# Editing a nanobody against YbeY

The target is endoribonuclease YbeY from Chloroflexota: MNDIFISIDPEFNTSIKKKNLRNCIVSSINHGALDDYDESISLSITSNKKLEELNYNFLGKKEPTDVLAFPFNNNWKEGKVTDINTANNENLKYLGDIFISFPKIIEQAKTHKTGIELELNIILAHGVLHLLGYDHKNKIMKQKMIIKTVDIIKHLKLDHIKAKLSLEGRNG

The starting nanobody, numbered sequentially: EVQLVESGGGLVQAGGSLRLFCAASGFTPEFYYMAWLRQAPGKRREWVALITPIGGTLYADSVKDRFTISRDNAKNTVSLQMNSLKPEDTAIYFCARQDRGVFSLWGQGTQVTVSS

Predicted starting complex, target first:
């Protein structure tokens, strides 16, 4: 059995149910993992300030962001496990950490007209897919992530049609 | 400067207990995966315990239920409580911080020797 560690900063604790976050993580793993999955994962719902600190300390960027996904190692590529460079992490079954700024989710929910619940699930699903080695560096990879995200949202019985339209409209 | 300094190692009888300490300077351990690893003579280095940024803890099967990793954010220390020690726990124990998918910042190590 894999562990799902969830921390929600006290100022947001009454706005978010851990059970719903856990369900999103499980659905994202089930849709994203193409190999057997038995790893632990952590999620922190926190502030813009915390994500800015993490972004600076880890990536050298001094800007707030909505989500940061820190893989524990590089074992996963596009939902499949690789053998590369696990010598000092042998037998450790840990996928990584996801940090989400709840204030940024509120802002993005307004911008994208998705509502807070749908936006949070979209962003959390993206975080999990990133830990499973999915990326959106090109249009093909981006479309694959959109498809998987929409499938996850549909499985959670949320508005997957709105999610699809919104995600396709966020093209960079 | 960024560094990790281990302490608390020594000689202990089998069945005994020992507590290791890792003092961090130049960074905040709370924001990192912090681990204890060990290397016995003639063996490869292996992880022992991990504490995550949100306080989750994971253990190697060989030490589960005997060892406890903890973090004191006020003192910038990571500790390893080792109970029910066995001769096979004899090793140099290292505190480490993970960077970019690997443990890349290490302390000097502290020797733990468990006698029969």
């Amino acid at each position: 059995m894999n562990d799902i560690f969830i921390s929600i900063d006290p100022e947001f604790n009454t706005s978010i149910k851990k059970k719903n976050l856990r369900n999103c993580i499980v659905s994202s793993i089930n849709h994203g993992a193409l190999d057997d999955y038995d790893e632990s994962i952590s999620l922190s719902i926190t502030s813009n300030k915390k994500l800015e600190e993490l972004n600076y300390n880890f990536l050298g960027k001094k800007e707030p962001t909505d989500v940061l996904a820190f893989p524990f190692n590089n074992n996963w590529k596009e939902g499949k496990v690789t053998d590369i460079n696990t010598a000092n992490n042998e037998n450790l079954k840990y996928l990584g950490d996801i940090f989400i700024s709840f204030p940024k989710i509120i802002e993005q929910a307004k911008t994208h007209k998705t509502g807070i619940e749908l936006e949070l699930n979209i962003i959390l699903a993206h975080g999990v897919l990133h830990l499973l080695g999915y990326d959106h560096k090109n249009k093909i990879m981006k479309q694959k992530m959109i498809i998987k995200t929409v499938d996850i949202i549909k499985h959670l019985k949320l508005d997957h049609i709105k999610a699809k339209l919104s995600l396709e409209g966020r093209n960079g | 400067e960024v560094q990790l300094v281990e302490s608390g190692g020594g000689l202990v009888q089998a069945g005994g207990s020992l507590r290791l300490f890792c003092a961090a300077s130049g960074f905040t351990p709370e924001f990192y995966y912090m681990a204890w690893l060990r290397q016995a003579p003639g063996k490869r280095r292996e992880w022992v315990a991990l504490i995550t940024p949100i306080g989750g803890t994971l253990y190697a099967d060989s030490v589960k239920d005997r060892f406890t990793i903890s973090r004191d954010n006020a003192k910038n220390t990571v500790s390893l409580q080792m109970n029910s020690l066995k001769p096979e726990d004899t090793a140099i124990y290292f505190c480490a911080r993970q960077d970019r998918g690997v443990f890349s910042l290490w302390g000097q190590g502290t020797q733990v020797t468990v006698s029969s």

All structures and outcomes here come from computational prediction of the interface, not from measurement.

## G56S/R100N

Q: I'm deciding whether to order G56S/R100N. Is it predicted to bind better or worse than the starting design, our first incumbent?

A: Worse; predicted binding drops. The binder gains a hydroxyl in CDR2 and loses a positive charge in CDR3. Neither design docks reliably, so contacts cannot explain the result, and the incumbent stays.

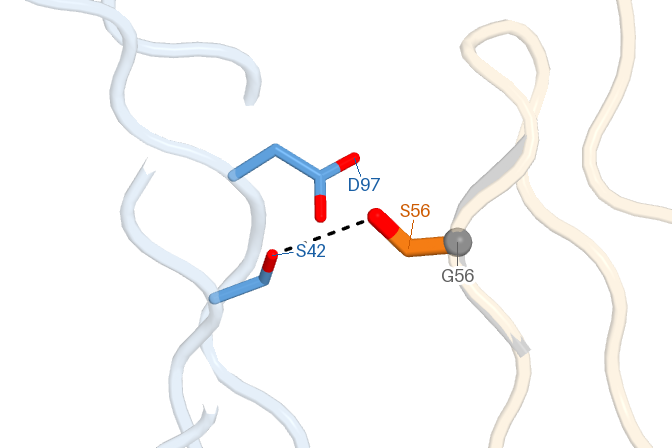
G56S near target Ser42 and Asp97, with the old binder laid onto the new pose (old side chain gray, new orange, target blue). The close-ups each come from a single predicted structure, whose polar contacts are dashed; the text goes by what most predictions agree on, which may be fewer bonds.

## T28P/T57I

Q: Would T28P/T57I strengthen the binder's grip?

A: No, the modelled grip weakens. Threonines in CDR1 and CDR2 become nonpolar residues, but there is still no dependable pose to interpret. Both edits are dropped.

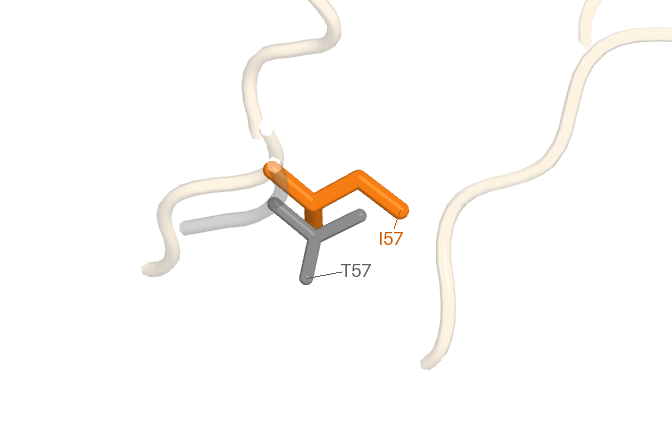
T57I, with no target residue near enough to draw.

## Y33F/G56S

Q: I'm planning to introduce Y33F/G56S. What happens to binding?

A: Predicted binding increases greatly, and a credible pose emerges. In CDR1, binder Phe33 rests against target Phe70, Pro71, Phe72, Tyr94 and Asp97, a largely ring-lined patch that plausibly suits an aromatic side chain. Binder Ser56 touches target Phe5 and hydrogen-bonds to Ser42.

G56S did not bring a gain alongside R100N, but neither edit is tested alone. This variant becomes the incumbent.

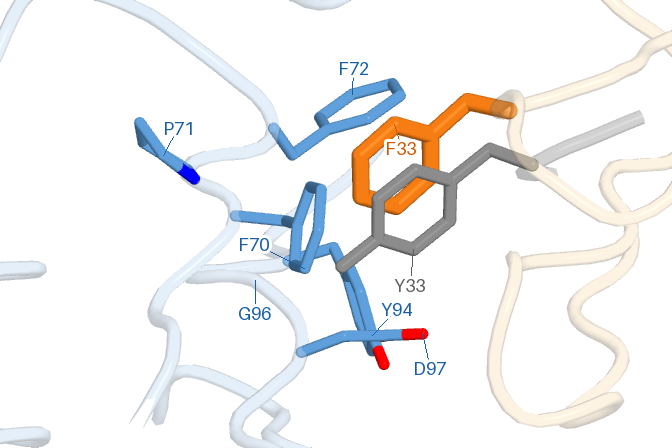
Y33F among target Phe70, Pro71, Phe72, Tyr94 and Asp97.

## L50M/Q98W

Q: Would swapping the incumbent for L50M/Q98W improve our hit?

A: No, it is predicted to be a lateral change. In CDR2, Met50 keeps leucine's contact with target Phe72 but loses Leu92. In CDR3, Trp98 both touches Phe72 and hydrogen-bonds to its backbone, as glutamine did.

Binder Arg100 gains target Pro71, while binder Phe33 and Phe103 lose Phe70 and Phe72 respectively. The incumbent stays.

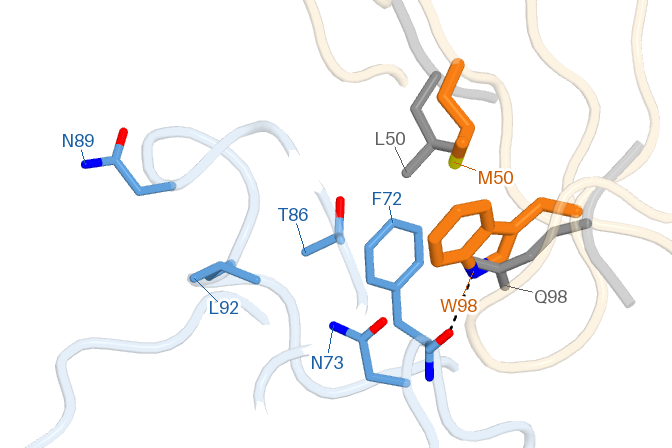
Q98W and L50M near target Phe72, Asn73 and Leu92.

## I54V/G101T

Q: Before I order I54V/G101T, does it bind better or worse than the incumbent?

A: Far worse in the prediction, with no reliable pose left. Binder Ile54, in CDR2, lay across target strand residues Ser42, Leu43, Ser44, Asp97 and Phe99, with a backbone hydrogen bond to Asp97. Binder Gly101, in CDR3, only brushed the target's Phe72–Asn74 loop.

Valine removes a carbon, while threonine adds a branch that may restrict CDR3. This pair alone cannot show which matters, and it is discarded.

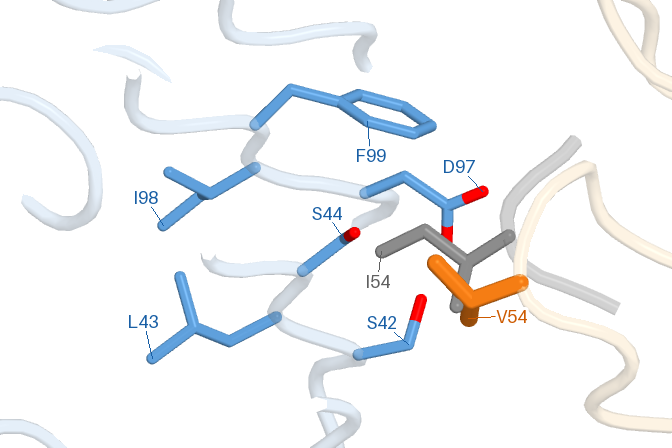
I54V beside target Ser42, Leu43, Ser44, Asp97 and Phe99.

## F33P/S56N

Q: Would F33P/S56N tighten the hold on the target?

A: No, the computed hold weakens sharply and the pose becomes uncertain. Proline removes the aromatic ring that faced target Phe70, Phe72 and Tyr94, and it constrains the backbone. Asparagine may be too long to copy binder Ser56's bond to target Ser42. The incumbent remains.

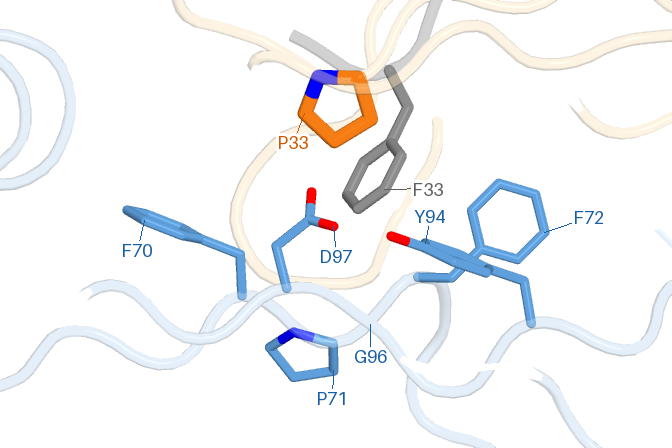
F33P near target Phe70, Pro71, Phe72 and Tyr94.

## I54V/R100N

Q: What happens to binding if I introduce I54V/R100N?

A: Binding is predicted to increase. Binder Val54 keeps isoleucine's contacts, including the backbone bond to target Asp97. Where binder Arg100 only grazed target Asn74, Asn100 makes a backbone hydrogen bond to it.

That bond may contribute, though the edits are not separated. Since valine fits here, G101T becomes the likelier cause of the earlier I54V/G101T loss. Both edits carry forward.

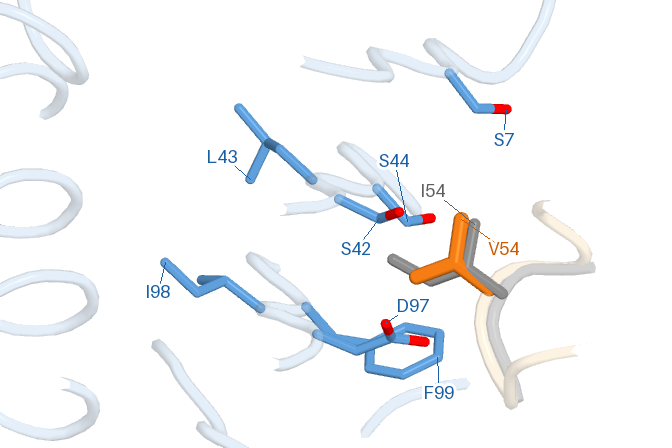
I54V against target Ser42, Leu43, Ser44, Asp97 and Phe99.

## F33W/L50Y

Q: Would F33W/L50Y be an improvement on the incumbent?

A: No, it is a large predicted setback, without a trustworthy pose. Binder Phe33 and Leu50 both touched target Phe72, and Leu50 also met Leu92. Enlarging both at once may overcrowd their shared surface. Neither edit is kept.

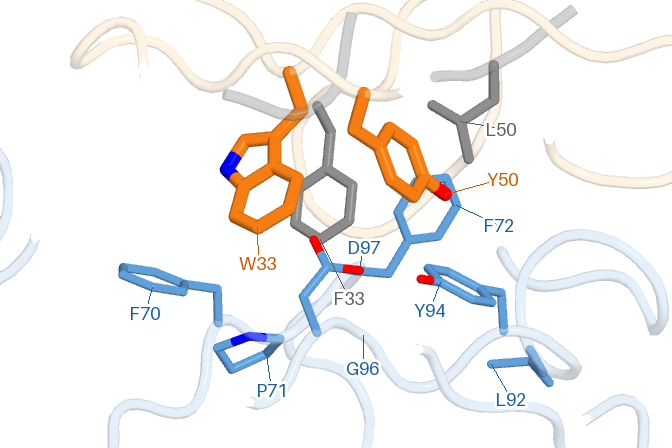
F33W and L50Y around target Phe70, Phe72, Leu92 and Tyr94.

## L50R/L58I

Q: I'm considering an order for L50R/L58I. Does it bind better or worse?

A: Much worse by prediction, and no clear pose survives. Arg50 brings a charge to a position that faced nonpolar target Phe72 and Leu92, which is probably costly. Also in CDR2, Ile58 reshapes a leucine that rested on target Leu92 and Tyr94. The incumbent holds.

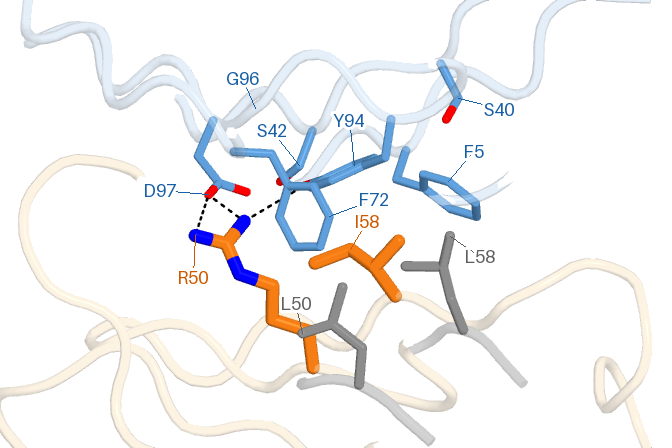
L50R and L58I near target Phe5, Phe72 and Tyr94.

## F33S/S56T

Q: Would F33S/S56T strengthen the grip?

A: No, the predicted grip is far weaker, and the pose shifts. Binder Ser33 keeps only target Phe72 from phenylalanine's broad patch. Thr56 hydrogen-bonds to target Asp97, giving up Phe5 and Ser42.

Binder Glu30 loses its salt bridge to target Lys50, and binder Phe31 leaves Leu54 and Asn57. Binder Pro53 and Val54 now reach that target helix, apparently without compensating. The variant is dropped.

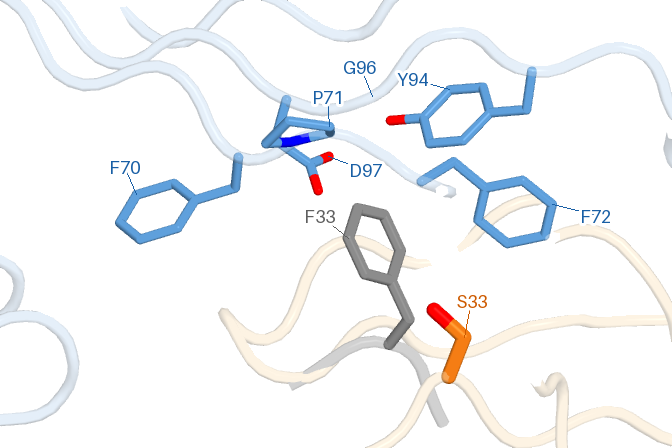
F33S facing target Phe70, Phe72 and Tyr94.

## F31L/N100S

Q: I plan to make F31L/N100S. What does binding do?

A: Modelled binding decreases steeply, leaving no dependable pose. Binder Phe31, in CDR1, lay along target helix residues Glu53, Leu54 and Asn57, and leucine may cover them less well. Ser100 replaces the residue bonded to target Asn74. Either edit could be responsible, and neither is kept.

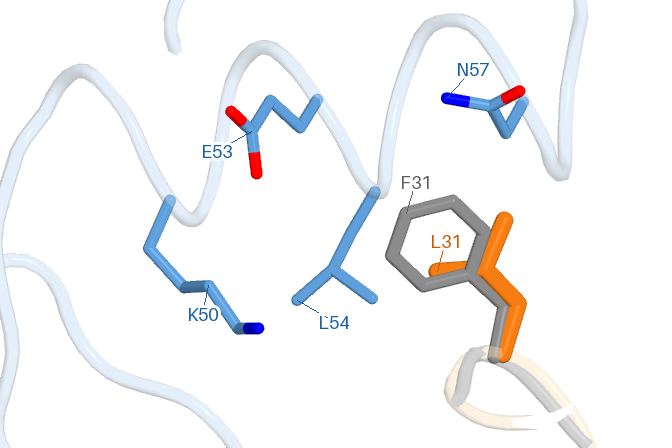
F31L near target Glu53, Leu54 and Asn57, with the variant laid onto the earlier design's pose.

## P53I/G101Y

Q: Would moving to P53I/G101Y improve our hit?

A: Yes, a predicted improvement. In CDR2, Ile53 keeps proline's contact with target Phe99, adds Phe70 and makes a backbone hydrogen bond to Asp97. Unlike proline, it has a backbone NH to donate, which may explain that bond.

Binder Tyr101 lies against target Pro71, Asn73 and Asn74, along a loop that glycine hardly reached. Binder Leu58 also gains target Phe5. Either edit could drive the gain, and the pair becomes the incumbent.

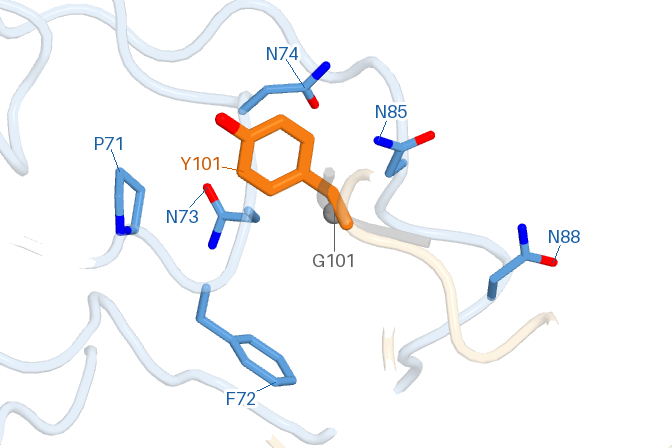
G101Y alongside target Pro71, Asn73 and Asn74.

## V54I/F103Y

Q: If I order V54I/F103Y, will it bind better or worse than the incumbent?

A: Neither; predicted binding is about the same. Binder Ile54 adds target Leu43 to valine's contacts. In CDR3, Tyr103 leaves target Phe72 to touch Asn88 and hydrogen-bond to Asn89, while binder Leu58 loses target Phe5. These exchanges seem to balance, so the incumbent stays.

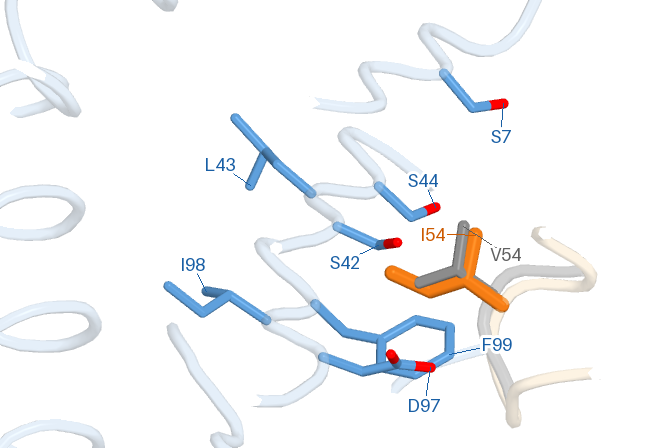
V54I beside target Ser42, Leu43, Ser44, Asp97 and Phe99.

## L50G/L58Y

Q: Would L50G/L58Y give a firmer grip?

A: No, the expected grip weakens greatly and the docking becomes unreliable. Glycine removes the side chain that covered target Phe72, Leu92 and Tyr94, probably leaving a gap. Tyrosine may crowd the spot where binder Leu58 met target Phe5 and Tyr94. Both edits are discarded.

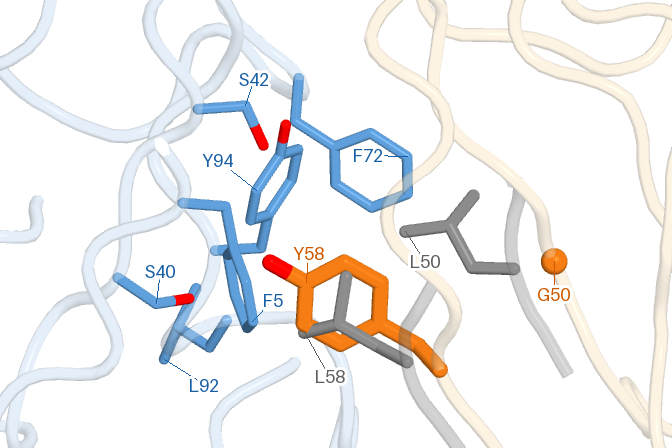
L58Y and L50G near target Phe5, Phe72, Leu92 and Tyr94.

## F33Y/L50F

Q: Suppose I introduce F33Y/L50F. What happens to binding?

A: Predicted binding stays put. Binder Tyr33 keeps phenylalanine's packing and adds hydrogen bonds to target Asp97 and the backbones of Phe70 and Asp97. Phe50 covers the same target residues as leucine, and binder Phe103 gains target Asn88 and Asn89.

The new bonds may only repay the cost of stripping water from polar groups. Tyr33 evidently can fit, so a clash of its hydroxyl is a poor explanation for the starting design's uncertain pose. The incumbent remains.

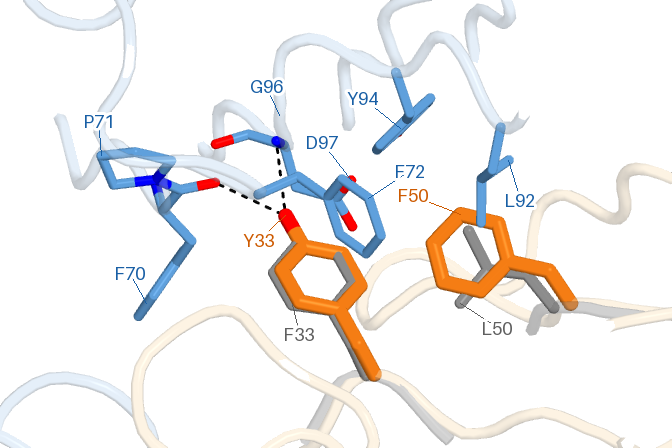
F33Y and L50F among target Phe70, Phe72, Leu92, Tyr94 and Asp97.

## Q98F/Y101I

Q: Would replacing the incumbent with Q98F/Y101I improve our hit?

A: No, the prediction is a major setback. Binder Phe98 still touches target Phe72 but loses the hydrogen bond to its backbone, which glutamine and tryptophan, each with a side-chain donor, both made. Binder Ile101 loses target Pro71 and Asn73 and only skims Asn74. Both losses may matter, and the variant is dropped.

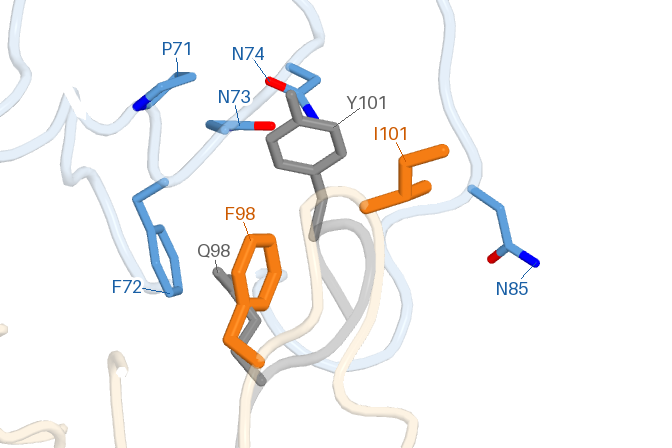
Y101I and Q98F by target Pro71, Phe72, Asn73 and Asn74.

## F33M/S56Q

Q: I'm weighing an order for F33M/S56Q. Is it better or worse than the incumbent?

A: Far worse; computed binding drops. Binder Met33 keeps target Phe72 and Tyr94 but loses Phe70 and Asp97, suggesting that a flexible chain fills this patch less well than a ring. Gln56 still touches target Phe5 but lacks serine's bond to Ser42. Binder Leu50 also loses target Tyr94. The incumbent stays.

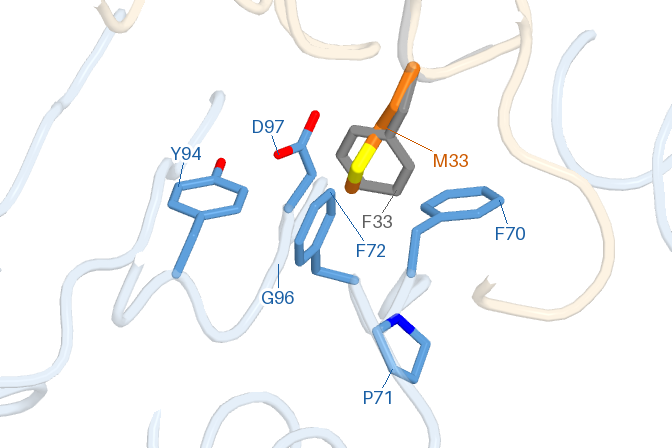
F33M near target Phe70, Phe72, Tyr94 and Asp97.

## E30S/I53W

Q: Would E30S/I53W strengthen the binder's hold?

A: No, the modelled hold is much weaker. In CDR1, Ser30 gives up the salt bridge to target Lys50 and finds no steady partner. Binder Trp53 keeps isoleucine's contacts and extends to target Leu54 and Phe58. Binder Phe31 gains target Glu53, but binder Phe33 loses target Phe70.

The lost charge pair, crowding by tryptophan, or both may outweigh the added packing. Neither edit is kept.

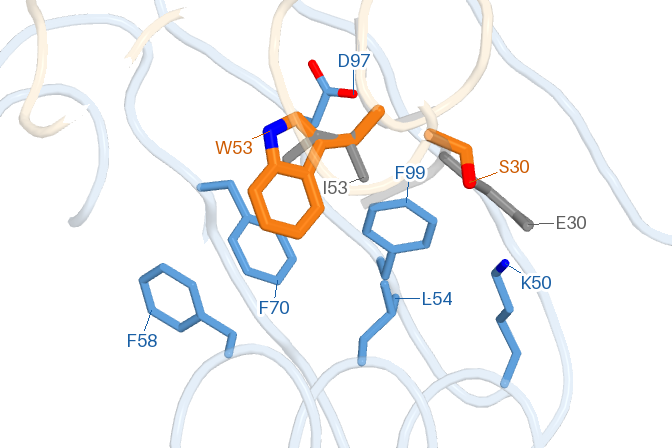
I53W and E30S near target Lys50, Leu54, Phe58, Phe70 and Phe99.

## What the predictions favor

The best design carries Y33F/P53I/I54V/G56S/R100N/G101Y: EVQLVESGGGLVQAGGSLRLFCAASGFTPEFYFMAWLRQAPGKRREWVALITIVGSTLYADSVKDRFTISRDNAKNTVSLQMNSLKPEDTAIYFCARQDNYVFSLWGQGTQVTVSS

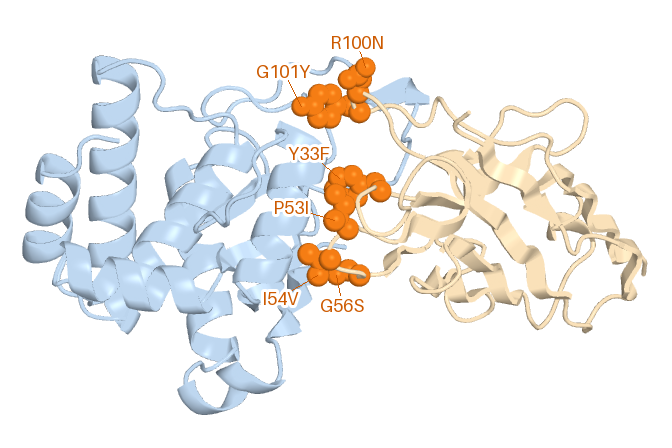
The final complex, target pale blue and binder pale orange, with side chains that differ from the start as orange spheres.

This design has a confident modelled interface and is predicted to bind far better than the start. Because the edits came in pairs, the preferences below are inferences.

On the target's Phe70, Phe72, Leu92 and Tyr94 surface, the predictions favor phenylalanine or tyrosine at binder position 33 and leucine, methionine or phenylalanine at 50. Framework Trp47 and CDR2 Leu58 extend this nonpolar cover.

Along the target's strands, they favor Ile53 and valine or isoleucine at 54, whose backbones bond to target Asp97, as does binder Thr52. A small serine at binder position 56 reaches target Ser42.

At the edges, they favor binder Glu30 opposite target Lys50 and Phe31 against the helix. CDR3 does best with a hydrogen-bond donor at 98 and tyrosine at 101 along the target's Pro71–Asn74 loop. Asn100 is retained, although its bond to target Asn74 is not evident in the final model.

Approach with caution the features seen only in losing variants: tryptophan or a nonaromatic residue at binder position 33, glycine, arginine or tyrosine at 50, anything larger than serine at 56, threonine or isoleucine at 101, and removal of the charge at 30.